# A minibinder on the helical face of a VapC toxin

A tyrosine stands among the small and aliphatic side chains of two neighbouring helices, the lone aromatic ring on that stretch of surface. Beside it lie loops offering backbone groups and aspartates, and a short hydrophobic strand. The site belongs to a VapC family toxin of a type II toxin-antitoxin system, from a Chloroflexota bacterium. All structures and effects described here are computed, and no binding has been measured.

Target: MPIYYLDTSALLKYYIQEPGTDFMVELLESNAARDQFLTSTFALLELSSAIFRRFHVQTARDIQLRFDEDTGVRFNFWPLDMVVLSYAVASVRDFRLRTGDMVHLSSALTIVAINNNIGDSFMVSSDKELLNAAASTDLIALDPQAPDSLDLINQLRSSGQ

Starting binder: MSVEEQLKDKREHPEKWRQRLKRSFLAALEYLKNFLRKNFPDEKDGKAEFERAEELEKMLRAQ

Predicted structure:
């Protein structure tokens, strides 16, 4: 069963029309029944902060409601706890990431370490430094904005037997 | 590295990648346990987190 870890940049593309939105819509809505979609509880803060900074309060409230309706349904949360934090602290020397990216990378790797799933595990992000770091780990880096990214979803789902 | 190249490498060498992650995670759990013993020795929440770290270590070693 494939696991798709979504950082906040990926999540925002689903709720706000911007480059990579078509990828996120295809990923989350089309033929997705066998896939797991996860993010960090840290994304609750990051996403809400981003939308209330970018939009008038009423528009931001509408976006927040759409996100809230999807929590626990379209995707699930991994807690930012002492286990994730200690892995992040232990790993900073190996990855030169901003703190938020380090939290997401560490959350995704914690899920992989704990989950006995033999399927592929993906980091979905538009942040180049996070994607490069993820590619050097157990995760497969997916950029919603990459050329031919939509064709890639079809390939992943066809070969993931 | 392309997604196809990443998939090929990780599917062909699953034990290598799994052992690297397991080793790194076990080291991080040891750091956590030492941190909790020093900074939260008598706190109810510190004890619960320590026990969780030990449970995770046991689970990872059983894999």
């Amino acid at each position: 069963m494939p696991i798709y870890y979504l950082d906040t940049s990926a999540l925002l593309k689903y709720y706000i029309q911007e480059p990579g939105t078509d990828f996120m819509v295809e990923l989350l809505e089309s033929n997705a029944a066998r896939d797991q979609f996860l993010t960090s509880t840290f994304a609750l803060l990051e996403l809400s902060s981003a939308i209330f900074r970018r939009f008038h309060v009423q528009t931001a409230r509408d976006i927040q409601l759409r996100f809230d309706e999807d929590t626990g349904v379209r995707f699930n949360f991994w807690p930012l706890d002492m286990v994730v934090l200690s892995y992040a602290v232990a790993s900073v020397r190996d990855f030169r990431l901003r703190t938020g990216d380090m939290v997401h990378l560490s959350s995704a790797l914690t899920i992989v370490a704990i989950n006995n799933n033999i399927g592929d595990s993906f980091m979905v992000s538009s942040d180049k430094e996070l994607l490069n770091a993820a590619a050097s780990t157990d995760l497969i880096a997916l950029d919603p904005q990459a050329p031919d990214s939509l064709d890639l979803i079809n390939q992943l789902r066809s070969s993931g037997q | 590295m392309s997604v196809e190249e990443q998939l090929k490498d990780k599917r062909e060498h699953p034990e290598k990648w799994r052992q690297r992650l397991k080793r790194s995670f076990l080291a991080a759990l040891e750091y956590l346990k030492n941190f909790l013993r020093k900074n939260f020795p008598d706190e109810k929440d510190g004890k619960a987190e320590f026990e969780r770290a030990e449970e995770l270590e046991k689970m990872l070693r059983a894999q």

The binder has three helices and 63 residues, and every residue named with a higher number, including that tyrosine, Tyr87, is the target's. Each trial changes the parent sequence, the best design up to that point, and is compared with it.

## The central helix and the flanking loops

Trial 1 puts alanine in place of Leu21 and tyrosine in place of Phe35. Binding-wise, the variant is predicted to be impaired. The binder's Leu21 lies against Leu109, Val112, Ala113 and Asp138, whereas alanine only grazes Tyr87 and Asp138. Tyr35 keeps the contact with Met82, so lost hydrophobic burial at 21 is the likelier cause. The binder's Arg18 and Arg52 also lose polar contacts.

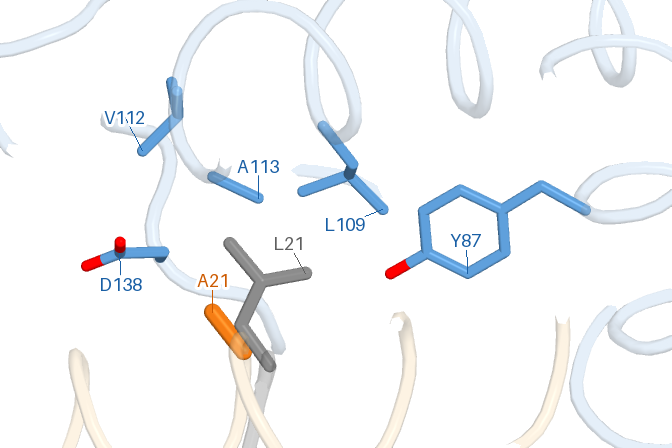
Alanine in place of Leu21 near Leu109, Val112 and Ala113, with the old side chain gray, the new one orange and target residues blue. Throughout, dashed lines are the polar contacts of just the one model drawn; some don't hold up in repeat predictions, and the text doesn't count them.

Trial 2 brings methionine in place of Val3 and phenylalanine in place of Leu21. The predicted hold on the target is much looser. Met3 adds Ala141 and Leu142 to its contact with Leu152, but Phe21 misses Val112, and Arg18 loses its hydrogen bond to that residue's backbone. A flat ring may fit poorly where a branched chain sits.

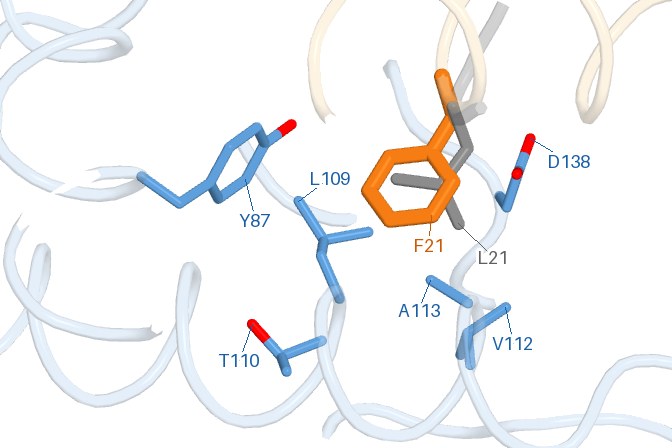
Phenylalanine in place of Leu21, with Leu109, Val112, Ala113 and Asp138.

In trial 3, with methionine in place of Lys10 and isoleucine in place of Leu32, predicted binding suffers greatly. The parent's Lys10 hydrogen-bonds to the backbone of Ala135, Thr137 and Leu139, which a methionine side chain cannot do, while Leu32 covers Met82, Val83 and Ser86. The variant cannot be placed reliably on the target, so its contacts cannot tell which change is responsible.

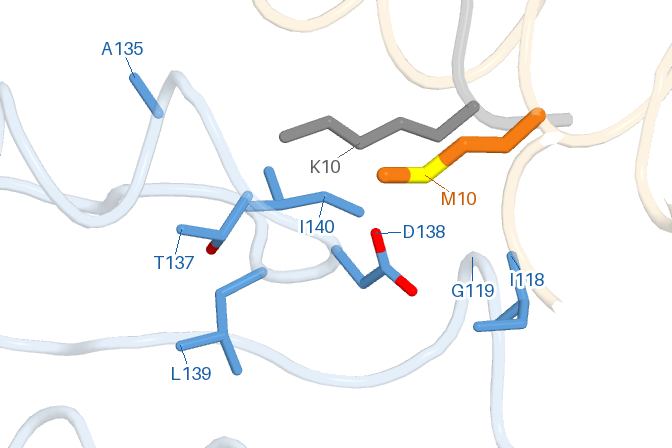
Methionine in place of Lys10, by Ala135, Thr137 and Leu139.

Trial 4, isoleucine in place of Leu7 and lysine in place of Arg18, is probably neutral for predicted binding, and the parent sequence stays. Ile7 keeps Phe122 and Ile140 while losing Asp120. Lys18 gives up arginine's hydrogen bonds to the backbone of Val112 and Ala113, which suggests that these are dispensable.

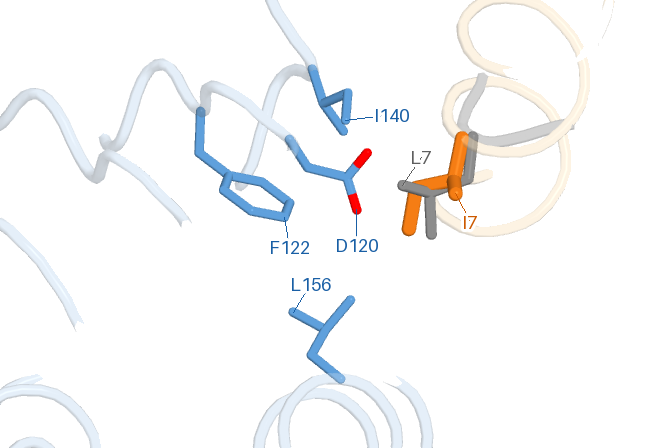
Isoleucine in place of Leu7, with Asp120, Phe122 and Ile140.

## The surface from Val83 to Ile114

Trial 5 puts methionine in place of Phe25 and arginine in place of Gln63. Predicted binding is improved, and the variant becomes the parent sequence. Met25 keeps Tyr87, Thr110 and Ala113 but releases Val83, and the binder's Leu21 now reaches Tyr87. Where glutamine only brushes the target, Arg63 hydrogen-bonds to the backbone of Ala113 and Ile114 and rests against Asn116. Arginine suits the free carbonyls at the end of a helix, and methionine's flexibility may ease the fit around Tyr87. Either could explain the gain.

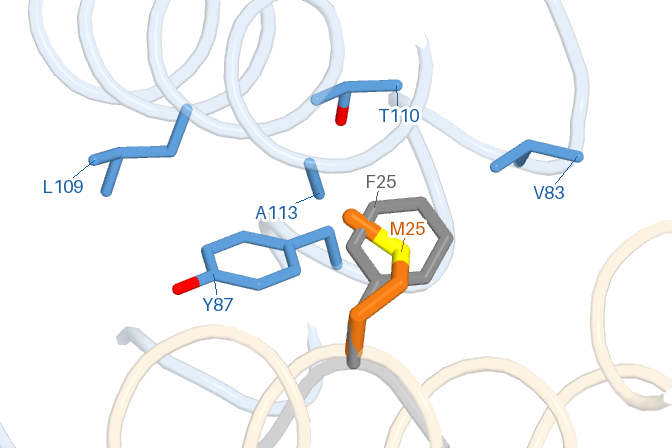
Methionine in place of Phe25, among Val83, Tyr87, Thr110 and Ala113.

Trial 6 brings phenylalanine in place of Glu49 and valine in place of Leu56. The modelled hold is looser. Both keep their partners, Met82 for position 49 and Val83 and Ile114 for position 56, while the binder's Met25 slips off Ala113. The contacts offer no clear cause, though valine is shorter and less favorable in a helix.

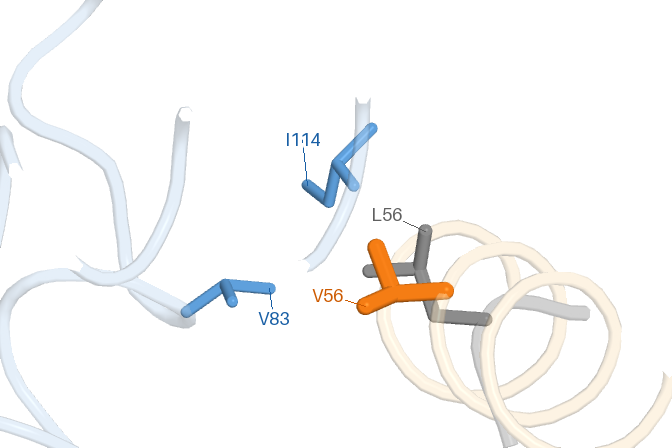
Valine in place of Leu56, with Val83 and Ile114.

With lysine in place of Leu21 and tyrosine in place of Arg63, in trial 7, binding is expected to suffer severely. Of leucine's partners, Tyr87, Leu109, Val112 and Ala113, lysine retains only the last. Tyr63 stays against Asn116 but loses the backbone hydrogen bonds. A charge on a hydrophobic patch and the loss of those bonds may both contribute.

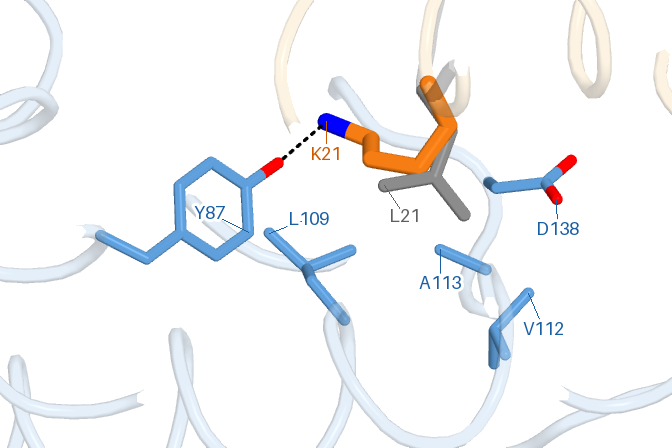
Lysine in place of Leu21, with Tyr87, Leu109, Val112 and Ala113.

Trial 8, tyrosine in place of Lys16 and tyrosine in place of Arg52, gives a predicted better binder, and both changes pass into the parent sequence. Position 16 has no lasting contact with the target before or after. Arg52, paired with Asp81 in the starting design, has none in the parent either, whereas Tyr52 settles against Val83. Covering that hydrophobic side chain is a plausible source of the gain, though the binder's Arg11 also acquires a hydrogen bond to the Gly119 backbone.

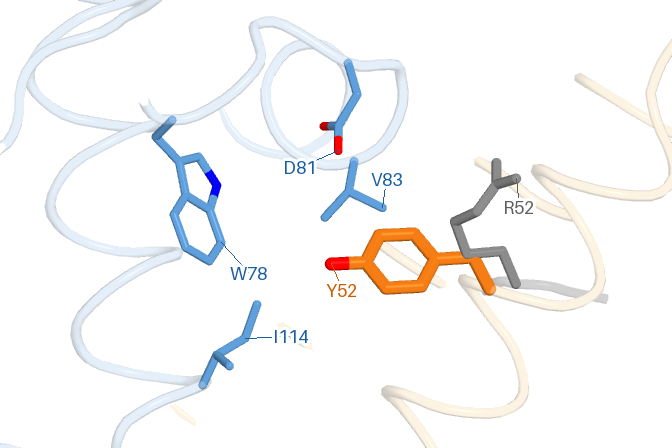
Tyrosine in place of Arg52, near Asp81, Val83 and Ile114.

## The Ile140 strand and the rim of Tyr87

Trial 9 puts isoleucine in place of Leu7 and alanine in place of Ser24. Predicted binding is essentially unchanged, and neither change is kept. Ile7 holds Ile140 but loses Phe122. Ala24 still touches Tyr87 without serine's hydrogen bond, so a small side chain seems sufficient there.

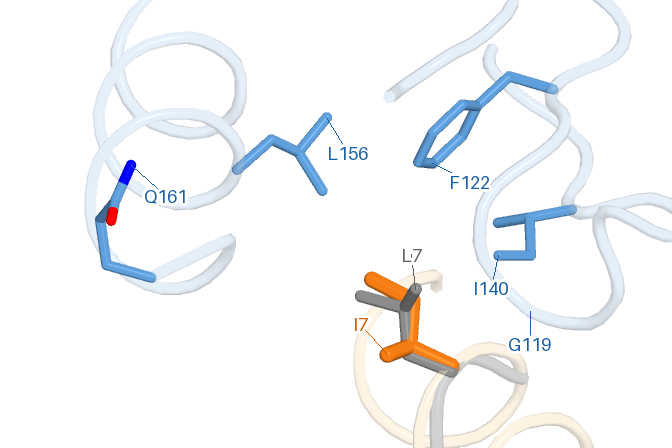
Isoleucine in place of Leu7, beside Phe122 and Ile140.

Trial 10 pairs isoleucine in place of Leu7 with lysine in place of Arg61. The computed hold is neither tighter nor looser, and the parent sequence stays. Ile7 again keeps only Ile140, and neither residue at 61 engages the target consistently. Position 7 appears to accept either isomer.

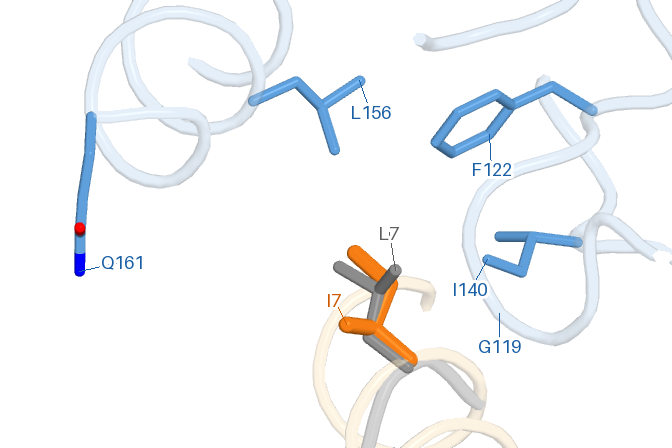
Isoleucine in place of Leu7, with Gly119, Phe122, Ile140 and Leu156.

In trial 11, with asparagine in place of Gln6 and asparagine in place of Ala28, modelled binding suffers. The shorter Asn6 bonds to the Ala135 backbone but loses glutamine's contacts with Ile140 and Ala141, including the hydrogen bond to the latter's backbone. Asn28 stays against Tyr87 and adds hydrogen bonds to Ser86 and the backbone of Val83 and Tyr87. Yet the binder's Leu21 leaves Tyr87 and Met25 leaves Ala113, so the new bonds may come at the expense of close fit.

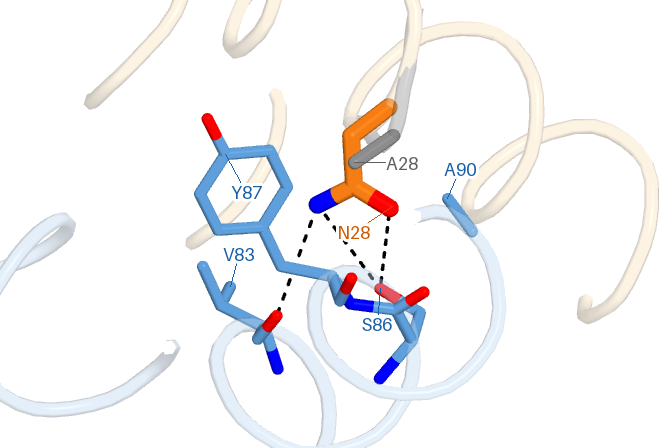
Asparagine in place of Ala28, with Val83, Ser86 and Tyr87.

## The Asp120 loop and the hydrophobic face

Trial 12, histidine in place of Arg11 and serine in place of Leu32, is predicted to give a poorer binder. His11 keeps the hydrogen bond to the Gly119 backbone but not the salt bridge with Asp120. The small, polar Ser32 only skims Met82 and Val83, which leucine covers. Either loss could account for the result.

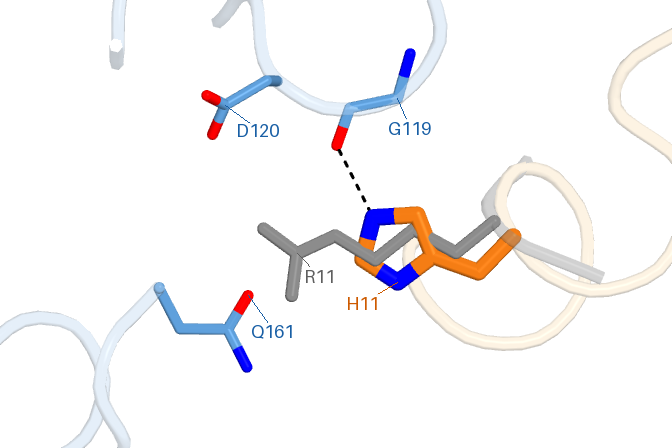
Histidine in place of Arg11, by Gly119 and Asp120.

Trial 13 puts proline in place of Leu56 and phenylalanine in place of Met59. Predicted binding is heavily impaired. Phe59 keeps the contact with Ile114, but Pro56 loses both Val83 and Ile114. Proline lacks the amide hydrogen that a helix needs and may distort the binder's third helix. The binder's Ser24 also loses its bond to Tyr87, and Met25 its contact with Ala113.

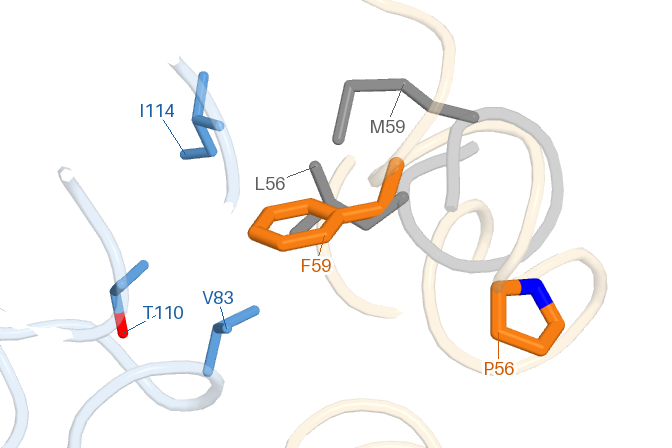
Proline in place of Leu56 and phenylalanine in place of Met59, near Val83 and Ile114, with the old binder laid onto the new pose.

Trial 14 brings glutamine in place of Arg11 and phenylalanine in place of Leu21. The expected hold is far looser. Neutral Gln11 lets go of Gly119 and Asp120, and Phe21 again misses Val112 while keeping leucine's other partners. Both trials with this ring fare very poorly in prediction, which points to its shape, although it is never tried alone.

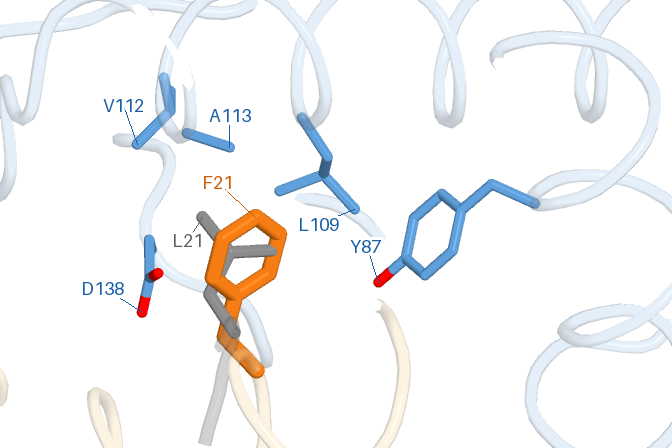
Phenylalanine in place of Leu21, among Tyr87, Leu109, Val112 and Ala113.

Trial 15 restores the starting residues, phenylalanine in place of Met25 and glutamine in place of Arg63, and predicted binding suffers. Phe25 regains Val83, but the binder's Leu21 and Ser24 no longer nestle against Tyr87. Gln63 bonds to the backbone of Ala113 but not Ile114. This agrees with trial 5, again without separating the two changes.

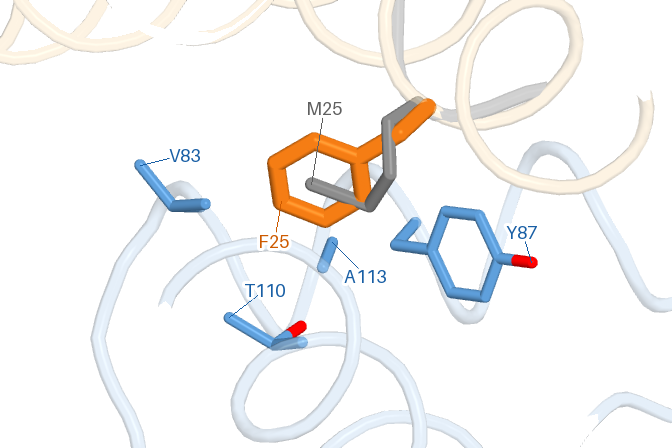
Phenylalanine in place of Met25, with Val83, Tyr87, Thr110 and Ala113.

## The Ala135 backbone and the Tyr87 patch

Trial 16, lysine in place of Gln6 and glutamate in place of Leu60, is computed to be a weaker binder. Lys6 abandons Ile140 and Ala141 for the backbone of Ala135, Thr137 and Leu139, while the binder's Lys10 shifts from Ala135 and Thr137 to Asp138. The lysines appear to compete for the same carbonyls. Position 60 only brushes Ala113 with either residue.

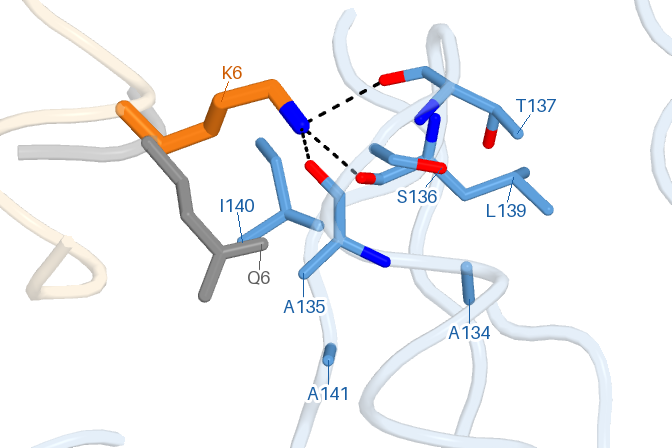
Lysine in place of Gln6, with Ala135, Thr137, Leu139 and Ala141.

Trial 17 puts glutamate in place of Arg18 and alanine in place of Met25. Modelled binding is impaired. Glu18 trades a hydrogen bond with Asn116 for contact with Ile118. Ala25 loses Thr110 and scarcely reaches Tyr87 and Ala113, and the binder's Leu21 also leaves Tyr87. An underfilled patch is a likely cause, though the charge reversal at 18 may contribute.

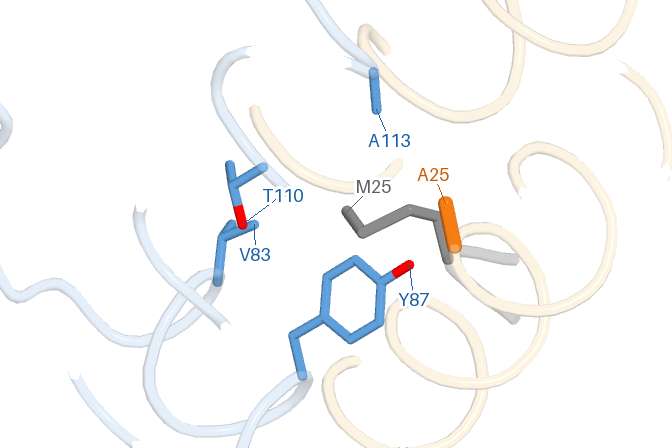
Alanine in place of Met25, with Tyr87, Thr110 and Ala113.

## What the site favors

The best design is that of trial 8, carrying Tyr16, Met25, Tyr52 and Arg63. It is predicted to bind far better than the starting design, and its interface is modelled with confidence.

Final binder: MSVEEQLKDKREHPEYWRQRLKRSMLAALEYLKNFLRKNFPDEKDGKAEFEYAEELEKMLRAR

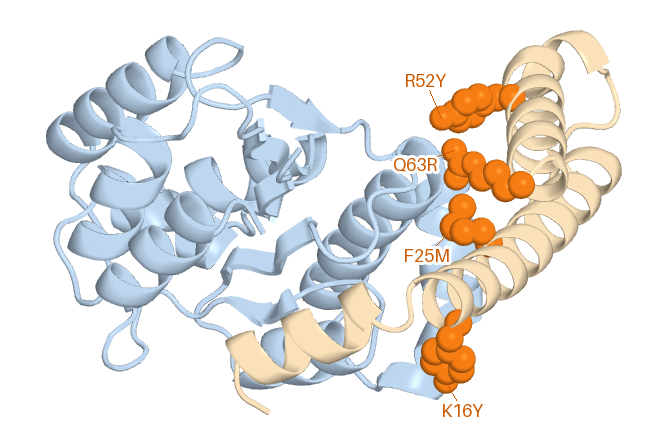
The final complex, with the target pale blue, the binder pale orange and the side chains that differ from the start as orange spheres.

Because the changes come in pairs, preferences at single positions are inferences. The predictions favor a hydrophobic centre, with the binder's Leu21 against Leu109, Val112 and Ala113, a flexible Met25 between Tyr87 and Thr110, and small residues at 24 and 28 beside Tyr87. Leu32, Tyr52 and Leu56 extend that cover over Met82, Val83 and Ile114.

At the edges they favor long polar side chains that mostly address the target's backbone: Gln6 for Ala141, Lys10 for Ala135 and Thr137, Arg11 for Gly119 and the charge of Asp120, and Arg63 for Ala113 and Ile114. Position 7 takes leucine or isoleucine against Ile140, and positions 18 and 61 appear to accept lysine for arginine.

The predictions disfavor designs with a small, aromatic or charged residue at 21, alanine at 25, serine at 32, or valine or proline at 56. They also argue against removing the positive charges at 10 and 11, crowding Lys10 with another lysine at 6, or adding hydrogen bonds beside Tyr87 at the cost of hydrophobic fit.